Tuning a minibinder against a Microbispora DUF2690 protein

The target is a DUF2690 domain-containing protein from Microbispora: MRSDDIPRGGTADLPRRVSDRLCDQGRKSAQTCDGTDPVRSRCDDGAYTVASSRLWYHDGRGRATRPAGATVELRYSPRCGTNWSRVALDEGRTAPVGVLVCRGEGFDDCTETYATRNGTAYSDQLYAKDVEATAYALCCGVWPDIASAWVKG

The starting minibinder is: MSRAEEIIDKILKYDLTDEELDKLMLEFLDAAKEDYGYDFIPFPPEEESEKARRQLAKLFKQYFKLVKEEQ

In silico complex, binder last:
Amino acid sequence: MRSDDIPRGGTADLPRRVSDRLCDQGRKSAQTCDGTDPVRSRCDDGAYTVASSRLWYHDGRGRATRPAGATVELRYSPRCGTNWSRVALDEGRTAPVGVLVCRGEGFDDCTETYATRNGTAYSDQLYAKDVEATAYALCCGVWPDIASAWVKG
Amino acid sequence: MSRAEEIIDKILKYDLTDEELDKLMLEFLDAAKEDYGYDFIPFPPEEESEKARRQLAKLFKQYFKLVKEEQ
């Protein structure tokens, strides 16, 4: 299965940014890669999933109680040294999905968020060749019945 | 109904300006943190910086805008 070939939509997209190709074609660094699209940059070519987790609903104490029919994946591009977050919904499921990728733990150093109601959602990428990255996801309901997960790699 | 739930209810029921929505998302994070603490995903386990707080608010804002569009 081709991992990120489903288009990421946006009606207000600007003309294609030449900077999206600099990550793949130039010096690999946070400056050239951060906030670029892993598909448009071609960094998704040869990318693979480093870690994954089901999304879970939680009870009033924050305990995971039941799965939500969605999986968050931390993707890595060996081509570019980059990571991004991707969510796949189980076959036939439609639901709102939000995704984010960050370097390290916490939320200090992250890409733009992305949300969709259909299929696969993926975030912009971050350069993270020699550092841990974390993929975060939300899905499948309304607070407090919202499903979530995160994975590091 | 918790404070966090009341904020989300308001967001889903009423037409809000982008500025109003931004403010309510930050209030939502405070209320949710009080209700669930930092162990609840996607929240980190410790106090976040203002930058981190705004990143989380953007995530939830975009998510709830999509939820609202489905209604």

All structures and binding effects here are computational predictions, with no experimental measurements behind them.

What happens when the binder takes E5K in helix 1, P42V in a loop and K58L in helix 3?

Result: The variant ranks about level with the start, which remains the parent sequence. V42 gives up proline's contacts with target F107 and Y136, K5 shifts from target P144 to W143, and position 58 stays marginal. These changes apparently matter little or offset one another.

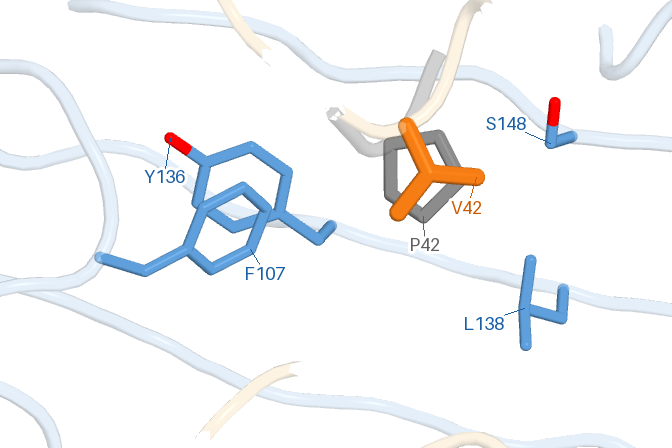
P42V is shown with the old side chain in gray, the new one in orange and target F107, Y136, L138 and S148 in blue. In every panel, a dashed line is a polar contact in that particular model; the description keeps to bonds found in a majority of the models.

What does shortening a helix 3 amide with Q62N do?

Result: This variant ranks higher and becomes the parent sequence. N62 keeps the hydrogen bond to target T113 without glutamine's packing against it, while binder Y36 and F40 gain contacts. The shorter, less flexible amide may make the same bond while letting the binder settle more closely.

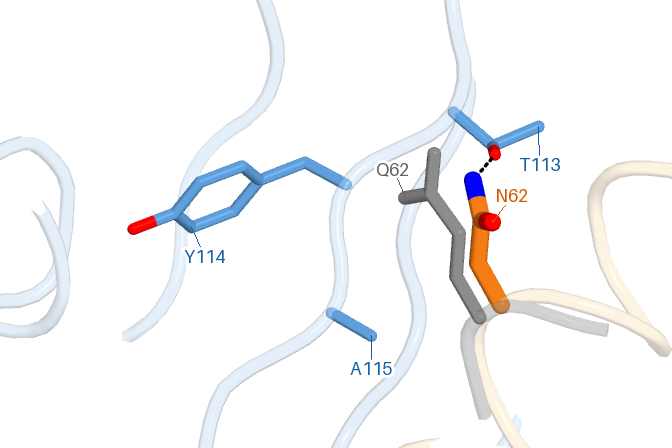
Q62N is shown beside target T113, Y114 and A115.

How does the loop mutation P42L fare alongside Q55F and V67W in helix 3?

Result: The combination comes out behind in the prediction and is dropped. F55 has no amide to continue glutamine's hydrogen bond to the backbone of target C110, and neither it nor L42 contacts target F107. W67 newly reaches target G141 and V142, which evidently does not compensate.

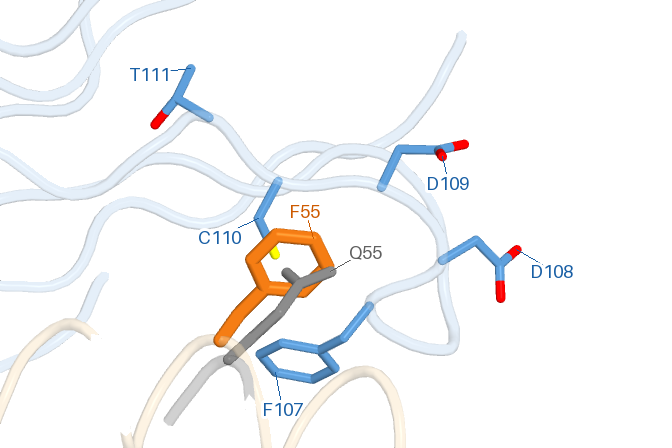
Q55F appears with the target stretch from F107 to T111.

What if E5K joins D39F in the loop and K58P in helix 3?

Result: The modelled interaction gets weaker, so the parent sequence stays. The binder loses the salt bridge from K58 to target E112 and the backbone hydrogen bond from position 39 to target H58. Proline may also strain the helix, though the mutations' effects cannot be separated.

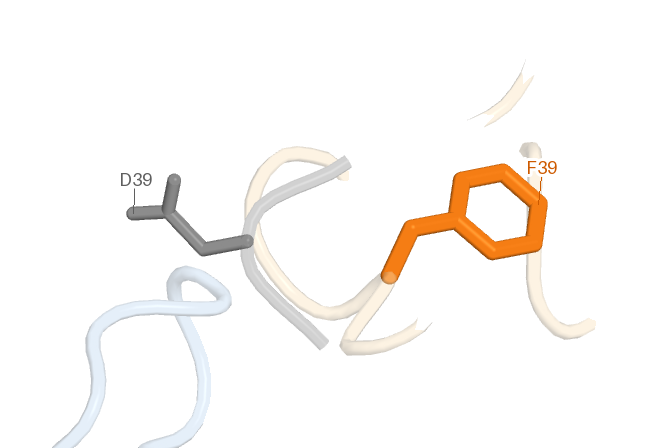
D39F is shown with the old binder laid onto the new pose and no target residue near enough to draw.

How do E5V and the helix 3 mutations F60I and E70K affect the complex?

Result: They are predicted to destabilize it greatly and are discarded. I60 only grazes target L138, where the phenyl ring rested. K70 leaves target R117 for T116, plausibly through charge repulsion, and V5 moves to target W143. Binder E46 also ends up near the similarly charged target E105.

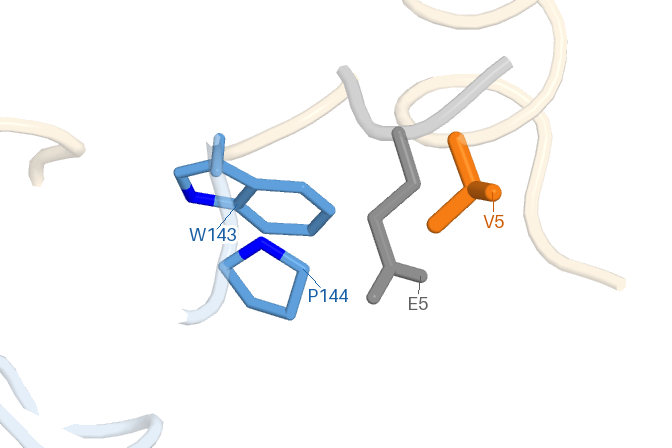
E5V is drawn with target W143 and P144.

What does the loop mutation D39L do alone?

Result: The variant ranks far lower and is set aside. L39 meets target W143, but the backbone hydrogen bond to target H58 disappears and binder F40 loses its own contact with W143. A hydrophobic side chain here may rearrange the loop at its neighbor's expense.

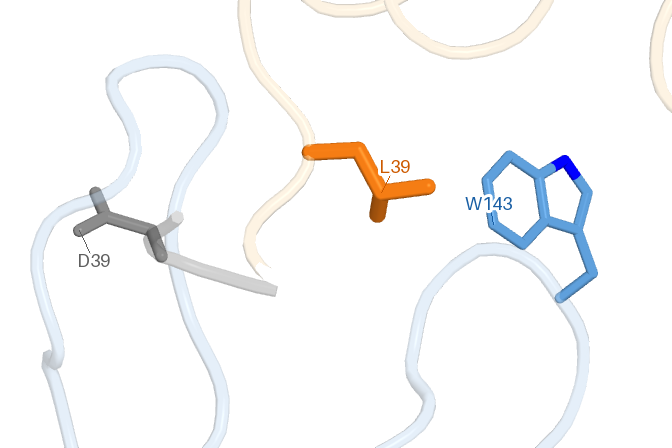
D39L is shown near target W143, with the old binder laid onto the new pose.

What follows from trimming a helix 3 side chain with L66A?

Result: It comes out behind in the prediction, and the parent sequence is unchanged. Alanine still touches target A115 and T116 but no longer reaches P96 or R117, so it probably buries less surface than leucine.

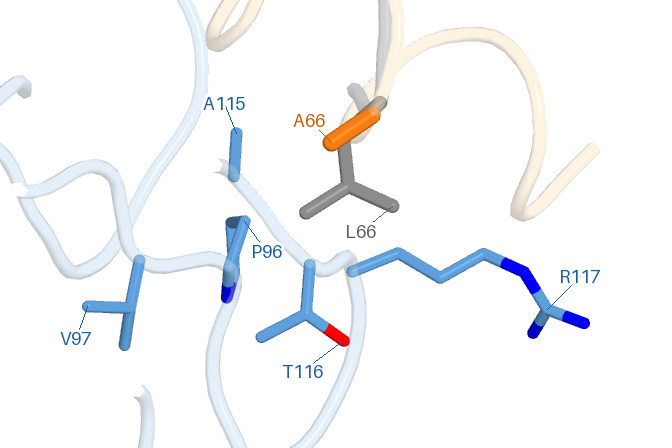
L66A appears with target P96, V97, A115, T116 and R117.

And if L66A is combined with P42G in the loop and Q55N in helix 3?

Result: The modelled interaction gets stronger, and all three mutations enter the parent sequence. G42 trades proline's aromatic contacts for a backbone hydrogen bond to target W150, and binder F43 gains contact with target F107. N55 hydrogen-bonds to the target backbone at F107, where glutamine used C110. Glycine's flexibility may let the loop reseat. A66 loses the same contacts as before, so the gain probably comes from one or both of its companions.

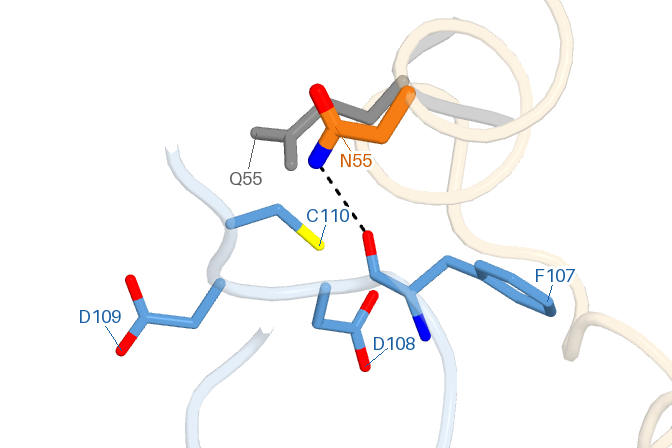
Q55N is shown with target F107, D108, D109 and C110.

Where do the loop mutations F40M and I41V, together with N55A, leave the design?

Result: It ranks lower, and none is kept. M40 only brushes target W143, V41 lacks the backbone hydrogen bond to target H58, and A55 gains contact with target L100 but loses the bond to F107. Any of these losses could contribute.

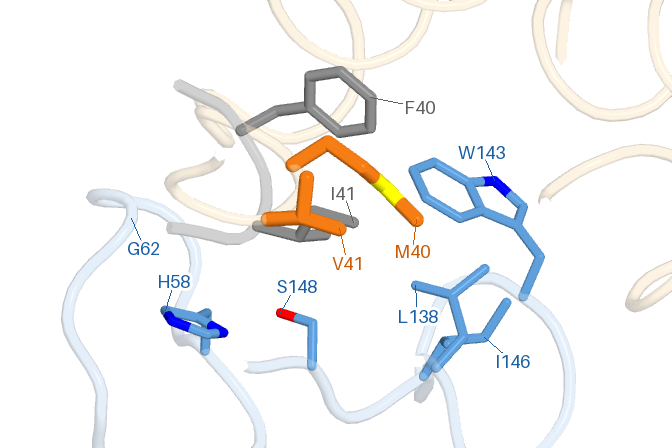
I41V and F40M are shown among target residues including H58, W143 and S148.

What is the effect of E5V with F28P in helix 2 and F60R in helix 3?

Result: This variant falls far behind in the prediction and is dropped. Neither P28 nor R60 keeps a consistent target contact, whereas the phenylalanines lay against target W143 and L138, respectively. V5 reaches W143, but binder A32 and F64 lose it. Proline may distort helix 2, and arginine's charge probably suits the nonpolar site poorly.

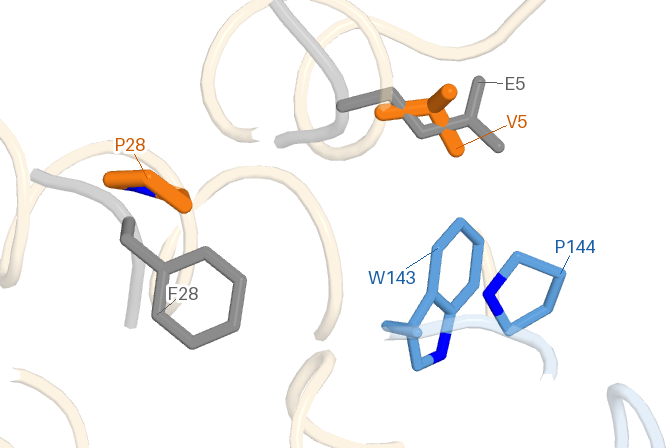
E5V and F28P appear with target W143 and P144.

How does the complex respond to L59E in helix 3?

Result: The modelled interaction becomes much weaker, so leucine stays. E59 still meets target L100, T113 and L138 but loses G98 and V99. The likely cost is stripping water from a carboxylate to place it against largely hydrophobic strands.

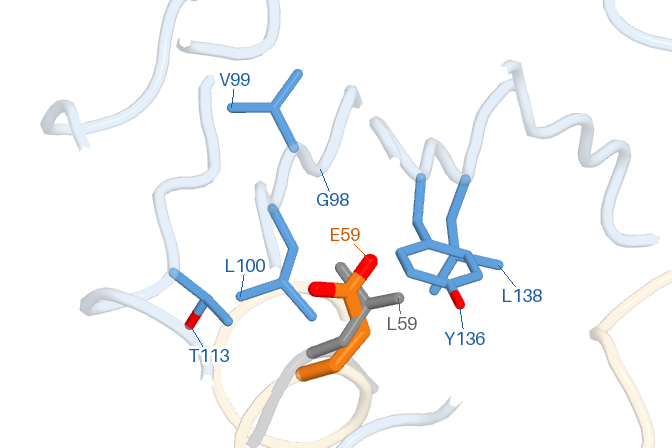
L59E is drawn with target G98, V99, L100, T113, Y136 and L138.

What about F40I and P44F in the loop, with Y63W in helix 3?

Result: The set ranks lower and is not carried forward. I40 only skims target W143, and F44 leaves target Y136 and W150. W63 packs broadly and bonds to the backbone of target P96, but forfeits tyrosine's hydrogen bonds to the backbone of target C140 and G141. Hydrophobic character alone seems insufficient to preserve the fit.

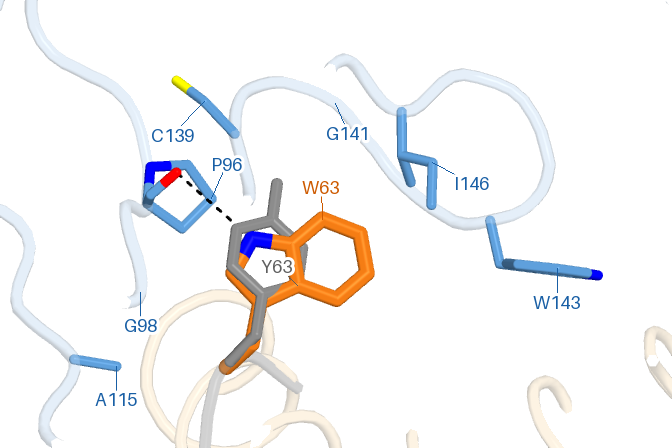
Y63W is shown among target residues including P96, C139, G141 and I146.

What does the loop mutation D39Q change?

Result: The ranking hardly moves, and D39 is retained. In this parent sequence, aspartate already lacks the backbone bond to target H58 and only grazes target R61 and G62. Glutamine is similarly peripheral, suggesting that another polar residue is tolerated here.

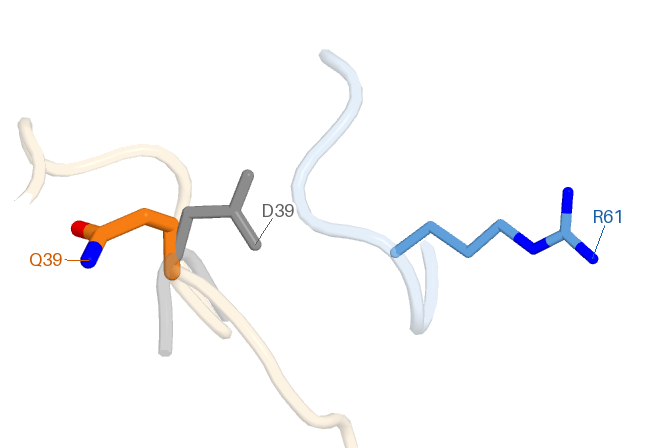
D39Q appears near target R61.

How does V67W in helix 3 do by itself?

Result: It is predicted to destabilize the complex, so valine remains. Tryptophan keeps the contact with target P96 and adds V142, so the contacts do not explain the decline.

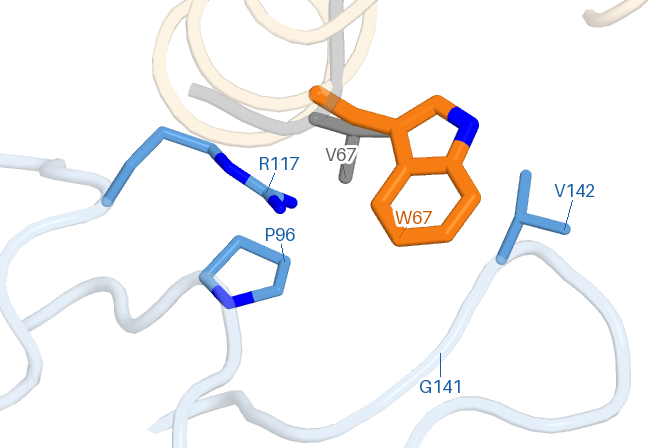
V67W is shown with target P96, R117, G141 and V142.

What happens when E5K accompanies V67S and E70D in helix 3?

Result: The variant comes out roughly even in the prediction, leaving the parent sequence in place. S67 still touches target P96, D70 exchanges packing against target P96 and R117 for a salt bridge with R117, and K5 moves to target W143. A new salt bridge need not bring a net gain.

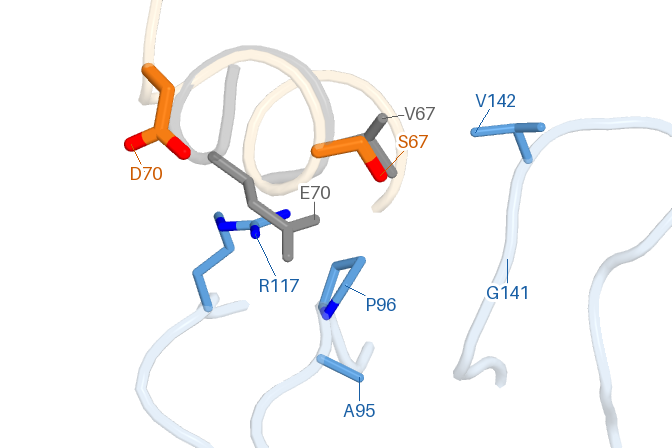
V67S and E70D are drawn with target residues including P96 and R117.

What does N55R do in helix 3?

Result: The modelled interaction weakens, and asparagine is kept. Arginine lies against target L100, F107 and C110 but lacks the hydrogen bond to the F107 backbone, while binder A52 loses target D108. That bond may be worth more than the added packing.

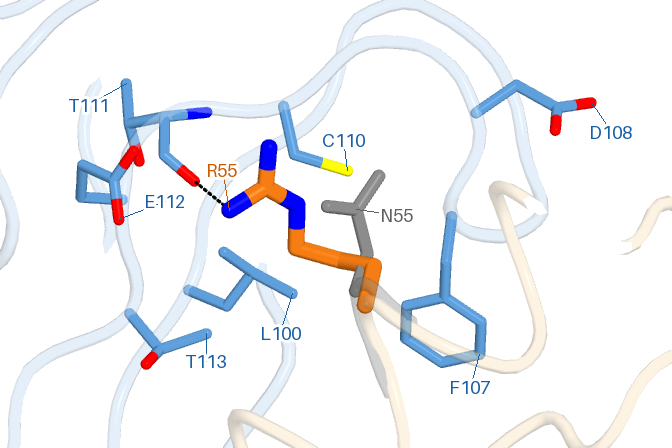
N55R appears among target residues including L100, F107, D108 and C110.

The best design overall carries P42G, Q55N, Q62N and L66A, ranks far higher than the start and has a confidently predicted interface: MSRAEEIIDKILKYDLTDEELDKLMLEFLDAAKEDYGYDFIGFPPEEESEKARRNLAKLFKNYFKAVKEEQ

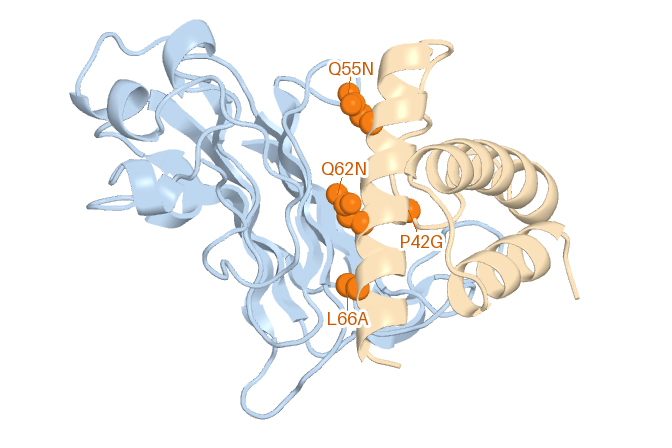
The final complex is shown with the target in pale blue, the binder in pale orange and side chains that differ from the start as orange spheres.

Against this target, the predictions favor hydrophobic packing with well-placed hydrogen bonds. Binder A4, I8, F28, A32, Y36, F40 and F64 gather around target W143. Nonpolar L59 and F60 cover target L138, with the clearest evidence for L59, while Y63 supplies both a ring and bonds to the target backbone. Short amides suit binder positions 55 and 62, bonding to target F107 and T113. In the binder loop, I41 and G42 offer backbone hydrogen bonds and F43 lies against target F107 and Y136, although glycine's benefit is never isolated.

The predictions disfavor a negative charge at binder position 59, a large hydrophobic residue at 39, tryptophan at 67, and replacements at 55 that give up the hydrogen bond. Combined mutations also argue, less directly, against putting proline in the helices or replacing F40 or F60. Alanine at 66 is favored only as part of a combination, having ranked lower alone.